# Designing a minibinder against RsmD

The target was the bacterial 16S rRNA (guanine(966)-N(2))-methyltransferase RsmD.

Target sequence: MRVIAGRLGGRGLKAPKGRTTRPTTDRVREALFSMLGNMDGLRVLDLYAGSGALGIEALSRGAEHATFVESQRGAAAVLRENLEDLGLTTSATLAIVPVARARGALAQDAPFDLVLCDPPWPDLDRALADVWRLLGRELLRAGALVVLEHPARTALEIPRELPFTIDKTRKWGDTAVTLLLFSENPEELPN

Starting binder: MTEKEEFKKLFAEYLRLFAEKKKEGAPESAFLSPSDFLNLLREHKQPKEGIKILKEAIKILKK

The two are predicted to dock like this:
Amino acid sequence: MRVIAGRLGGRGLKAPKGRTTRPTTDRVREALFSMLGNMDGLRVLDLYAGSGALGIEALSRGAEHATFVESQRGAAAVLRENLEDLGLTTSATLAIVPVARARGALAQDAPFDLVLCDPPWPDLDRALADVWRLLGRELLRAGALVVLEHPARTALEIPRELPFTIDKTRKWGDTAVTLLLFSENPEELPN
Amino acid sequence: MTEKEEFKKLFAEYLRLFAEKKKEGAPESAFLSPSDFLNLLREHKQPKEGIKILKEAIKILKK
């Protein structure tokens, strides 16, 4: 597994032992970040961060800061090692806490412009429920983009009461990525 | 109305219309997506340009 592009392009990333036997698809990350465009100055939140591949890619491509949420101690240790090896510790915060209880740990780094979320697929519904409870105007800048990586066969159900609009969905093999836009005012007002 | 208030109003209307077109099955390439719009804003760094782009995007979505 490696950083694809930016100032750290080509650098190796360690993966948590026993969590994956294959590298994260470099093709999906390359296509995703090409679609996301300019990273300069963005404040990034990486939920279910694992090795940190998504947030680290954003930092390599110019993001100002990335906050990583990872509750598994083994994965968090690998993530810390990756950040240290790549010289990213001053641009990163590692919150070792479940997503469900992350709000307090994230307040100091908020607001975020971009959320990168690759939840565990076997627990997707529960993981997304925790994401929906976490994200809102307390953490997100108006116009923030939320990126969800999920199985291609899964239809996402976005709670209607939440201020998210589906921007686009892209698929590569059995993986899909859905982009959601956060709006402060989801209800239309008459002119 | 301030530029901030006008932008917020137009952005909300743009998002609503875009969502309606998505439900109708419009192809993604037919209309400027919110992520593409935000990228344009960041690259151009001109607030009045954002309002101009939103007005045109709304006009296209209403056809």

All structures and binding effects here were computed rather than measured, and the predictions may be mistaken.

## The edges of the interface

The first variant, N39->V/R42->E in the binder's helix 2, was predicted to impair binding relative to the starting design, the initial parent. N39 had donated a hydrogen bond to the backbone of target L36, while R42 grazed target N38 and L42. The variant could not be placed reliably on the target. Valine's side chain cannot hydrogen-bond, which may have mattered, but the charge reversal at 42 was also a candidate.

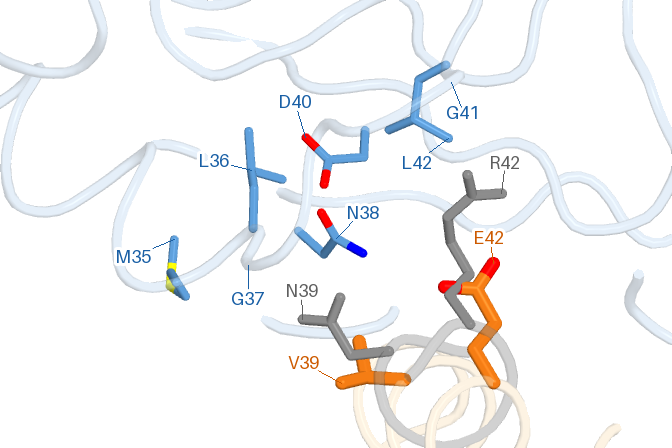
N39->V/R42->E near target L36, N38 and L42, with old side chains in gray, new ones in orange and target residues in blue. In every panel, a dashed line is a polar contact in that particular model; the text follows the consensus of the predictions, so the two can differ.

A12->L/E13->L, in helix 1, was predicted to be deleterious. Neither original residue had touched the target consistently, and the variant had no dependable binding mode. The contacts did not explain the result, although leucine generally offers little without a nonpolar surface to cover.

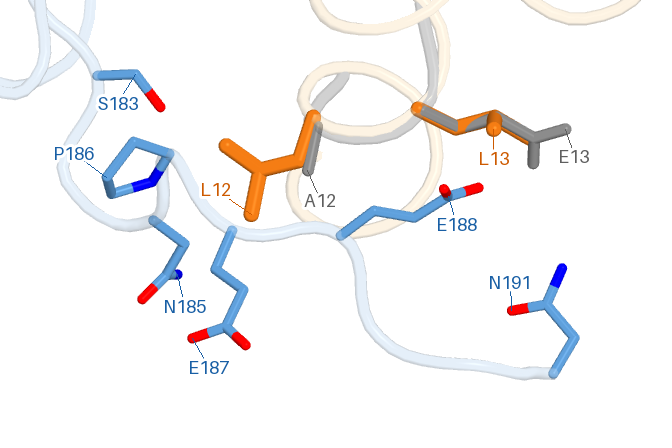
A12->L/E13->L laid onto the parent's pose, near target S183 and N185 to E188.

Next, K8->F/R42->W was predicted to weaken binding. K8, in helix 1, had made no stable contact, and R42 only marginal ones. With both positive side chains turned aromatic, the binder's placement became uncertain. The lost charge may have mattered beside a target surface carrying acidic residues.

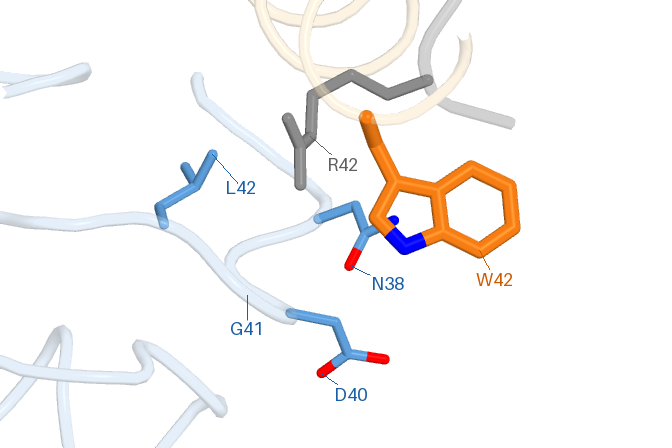
R42->W beside target N38, D40, G41 and L42.

The prediction for K8->L/A12->S was also deleterious. Both helix 1 positions had lacked persistent partners, and no trustworthy complex emerged. Removal of lysine's charge was common to this variant and the last, a hint but no proof that it was useful.

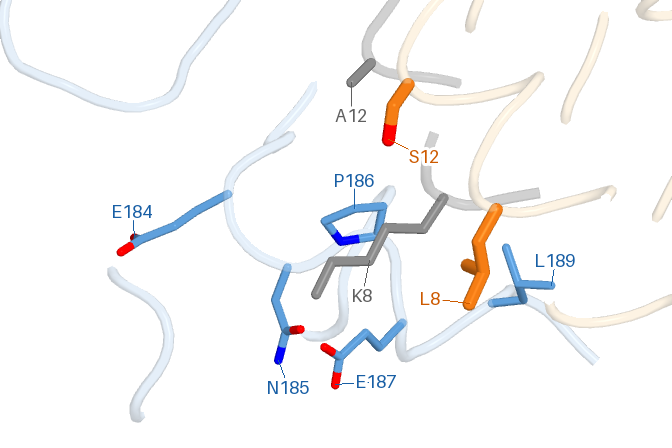
K8->L/A12->S near target E184, N185, P186, E187 and L189.

## The target's C-terminal segment and nearby strands

K8->R/L38->V was predicted to improve binding. Where lysine had found no regular partner, R8 lay against target P186 and E187 and formed a salt bridge with E187. Arginine's long side chain and broad, charged tip suit this mix of packing and ion pairing. In helix 2, L38 had rested on target G143, whereas the smaller V38 only brushed G143 and L181. Elsewhere, binder L41 gained contact with target P190, and binder K23 was no longer close to the like-charged target R160. The salt bridge was a plausible source of the gain, though neither substitution was tested alone. This variant became the parent.

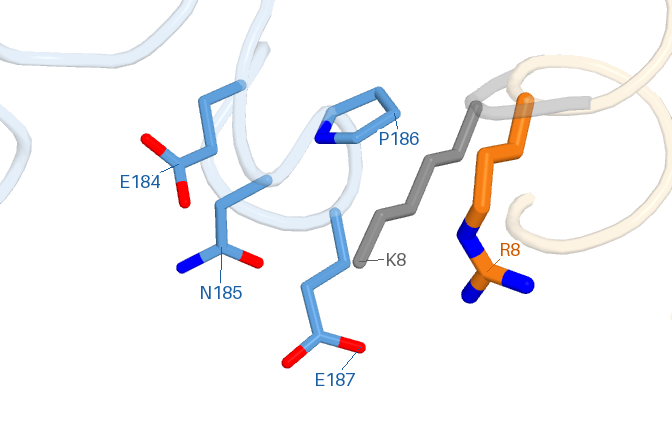
K8->R beside target E184, N185, P186 and E187.

R8->I/L15->N, in helix 1, was predicted to impair binding severely. Isoleucine could not reproduce R8's salt bridge to target E187, and asparagine put a polar amide where L15 had packed against target L181. No reliable pose remained, and either change could have been responsible.

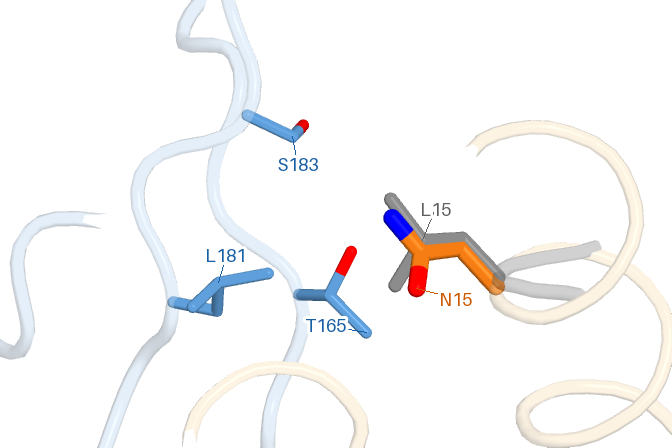
L15->N laid onto the parent's pose, near target T165, L181 and S183.

K4->A/S35->Y was predicted to be strongly deleterious. K4, in helix 1, had only skimmed target E187. S35, near the start of helix 2, had nestled against target L145 and hydrogen-bonded to D167 through both backbone and side chain. The variant could not be docked with confidence. Tyrosine probably did not fit the snug serine site, though the loss of K4 may have contributed.

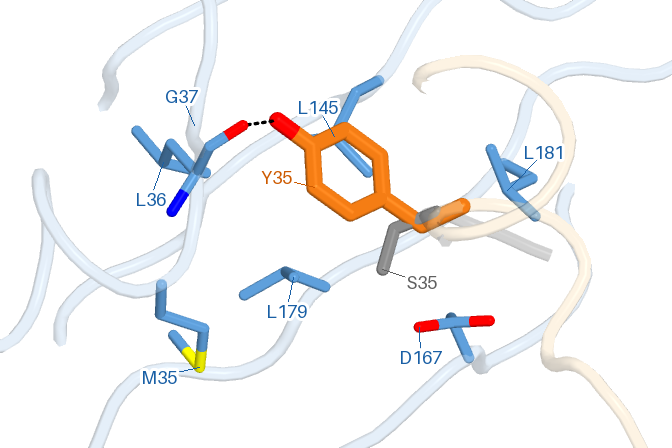
S35->Y among target L36, L145, D167, L179 and L181.

The single substitution F7->K, in helix 1, was predicted to be beneficial. Phenylalanine had packed against target L189, while lysine hydrogen-bonded to that residue's backbone. Loops often leave carbonyls exposed, and a flexible donor can reach them. Binder L41 and H44 also gained hydrogen bonds involving the backbone with the target's last residue, N191, and binder L15 met target S183. Packing of binder K22 on target I166 and of L41 on target P190 was lost. The gain could be assigned to K7, perhaps through a better hold on the target's tail, and it was carried forward.

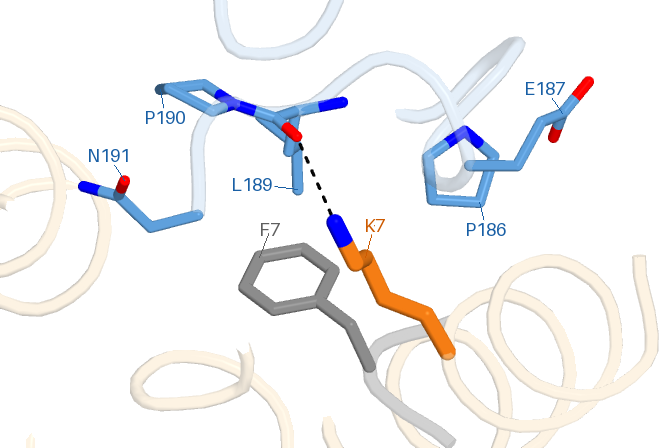
F7->K beside target P186, E187, L189, P190 and N191.

Binding was predicted to improve again with A12->N/D36->E. N12, in helix 1, lightly touched target P186, where alanine had had no steady contact. E36, in helix 2, kept aspartate's salt bridge to target K168, while binder L15 lost contact with target L181. Glutamate's extra reach might have eased the ion pairing, but these modest changes did not clearly account for the gain. Both substitutions entered the parent.

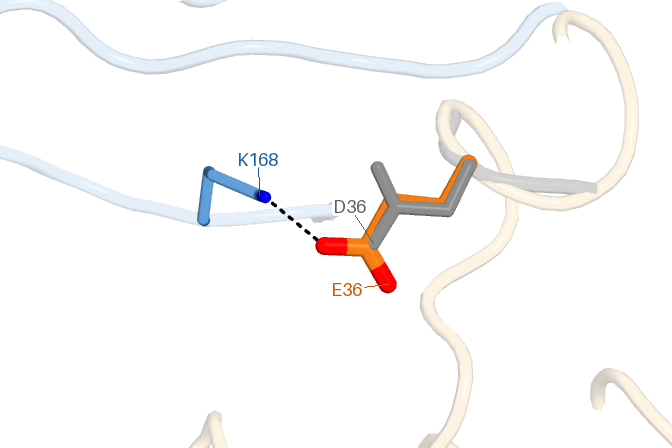
D36->E beside target K168.

## The loop after helix 2 and the nonpolar contacts

A19->V/H44->V was predicted to be highly deleterious. V19, in helix 1, grazed target T165, which alanine had not steadily reached, and binder L15 lost its packing there. In the loop after helix 2, H44's backbone hydrogen bond to target N191 gave way to packing by V44. Binder L41 shifted from target L189 to P190 and N191, losing its own hydrogen bond, and binder R42 reached P190. Crowding by V19 or the rearranged tail contacts might have been to blame.

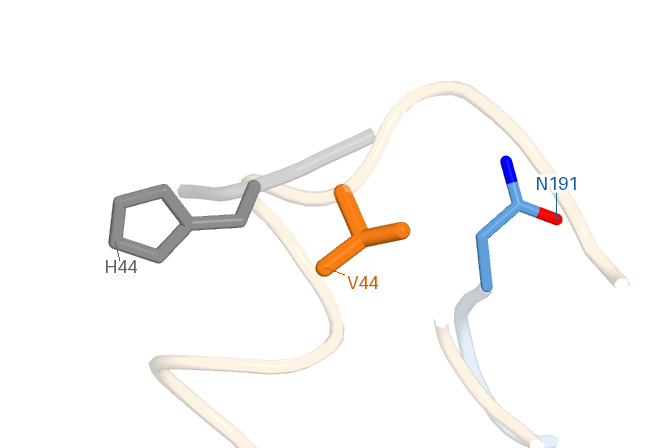
H44->V beside target N191.

For H44->V/Q46->E, both in that loop, the prediction was a large impairment of binding. H44 had hydrogen-bonded to target N191 and Q46 had just reached it, but the variant had no well-defined pose. E46 may have been repelled by the terminal carboxylate of N191, although the pairing left the cause open.

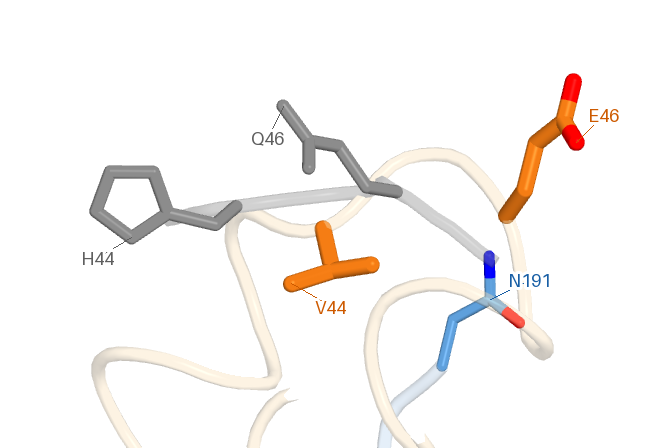
H44->V/Q46->E beside target N191.

L41->F/K48->R was predicted to impair binding sharply. F41, in helix 2, kept leucine's packing on target L189 and its backbone hydrogen bond to N191. In helix 3, K48 had scarcely touched N191, whereas R48 made a main-chain hydrogen bond with it as binder E49 lost one. Binder R8 gained packing on target E187. Such similar contacts did not explain so large a drop.

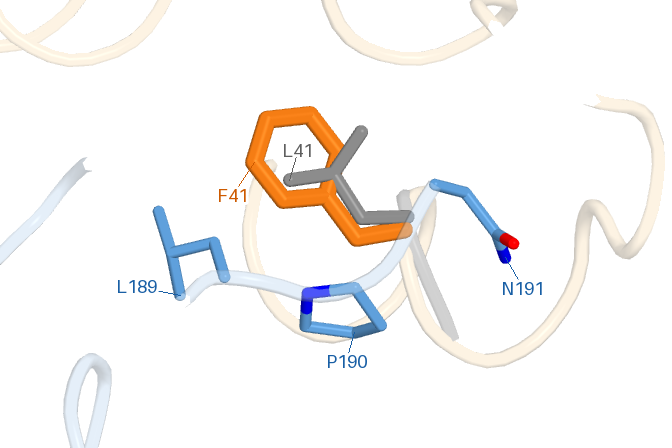
L41->F beside target L189, P190 and N191.

F11->E/L15->V, in helix 1, was predicted to be very deleterious. F11 had spanned target L181, S183, P186 and L189, and L15 had leaned on T165. No convincing complex was obtained. Burying a carboxylate in that largely nonpolar patch would be costly, and the shorter valine may have compounded the problem.

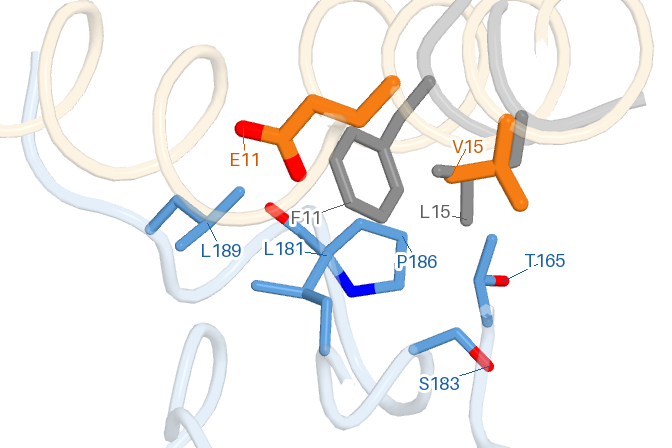
F11->E/L15->V laid onto the parent's pose, near target T165, L181, S183, P186 and L189.

F37->I/H44->V was predicted to be beneficial. F37, in helix 2, had only brushed target L189, and I37 made no lasting contact. V44 kept histidine's backbone hydrogen bond to target N191 and added packing against it. Binder K4 traded packing on target E187 for a salt bridge with E188, K7 packed on target L189, and R8 on target E187. Binder L41 and E49 lost their hydrogen bonds to N191. Since H44->V had also appeared in strongly deleterious variants, its accompanying substitution evidently mattered. I37 may have helped indirectly by letting the tail settle differently. This variant became the parent.

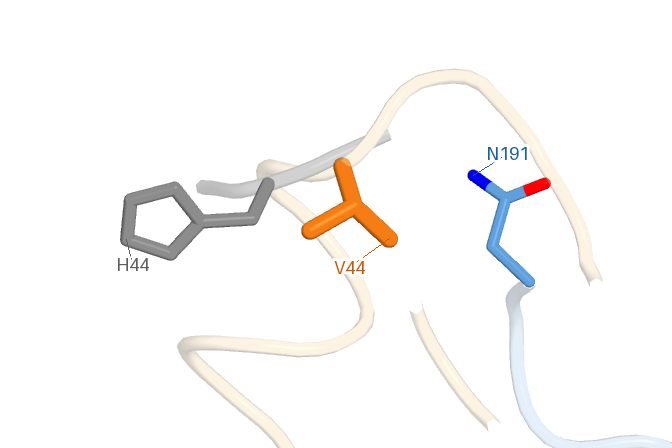
H44->V next to target N191.

On its own, L41->Q was predicted to impair binding greatly. Leucine had packed against target L189 and P190, whereas glutamine made only glancing contact with them and N191. Binder K7 also lost its hydrogen bond to target L189 and its packing on E187, and binder L15 came off target T165. A nonpolar side chain at 41 thus appeared to support contacts well beyond its own, and the parent was retained.

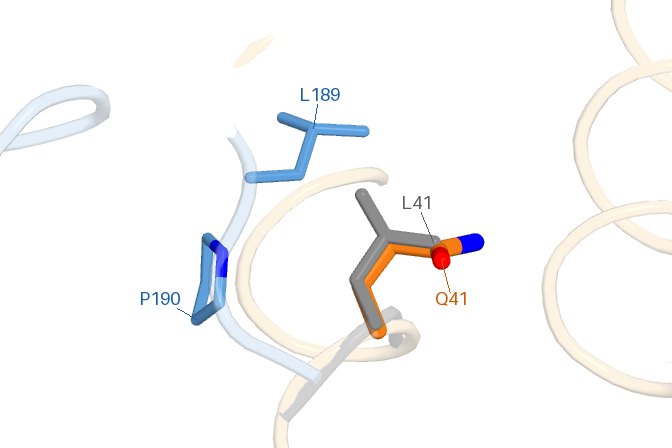
L41->Q beside target L189 and P190.

## What RsmD wants from a binder

The best design carried F7->K/K8->R/A12->N/D36->E/F37->I/L38->V/H44->V. It was predicted to bind far better than the starting design, with a confidently modelled interface.

Final binder: MTEKEEKRKLFNEYLRLFAEKKKEGAPESAFLSPSEIVNLLREVKQPKEGIKILKEAIKILKK

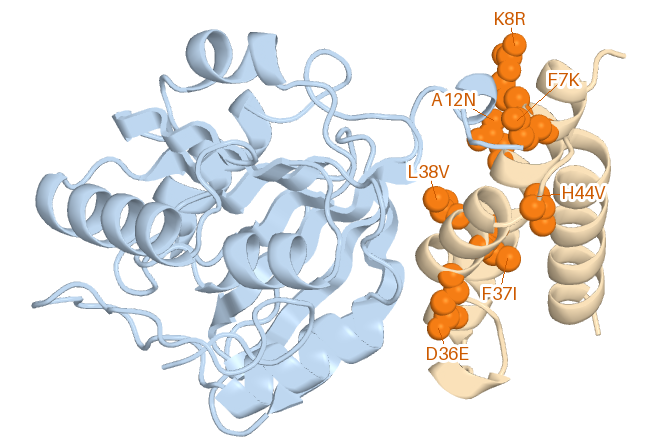
The final complex, with the target in pale blue, the binder in pale orange and side chains that differ from the start as orange spheres.

The predictions favored a nonpolar centre: binder F11 against target L181, P186 and L189, L15 against T165, and L41 against L189 and P190. Binder P34 and V38 extended it over target L181 and G143.

Along the target's C-terminal segment, they favored long, positive side chains, with binder K4 pairing with E188, R8 with E187, and K7 donating to the L189 backbone. At the target's strand, the modelled binder offered small hydroxyl residues, S33 and S35, to D167, and acidic E36 and E28 to K168 and R170. Only K7 and L41 were tested by single substitutions, so the other preferences were less certain.

The predictions argued against a polar residue at binder position 41 and, more tentatively, against polar residues at 11 or 15, nonpolar ones at 8, bulk at 35 and added negative charge near the target's C terminus. Valine at 44 was favored only in the variant that also carried isoleucine at 37.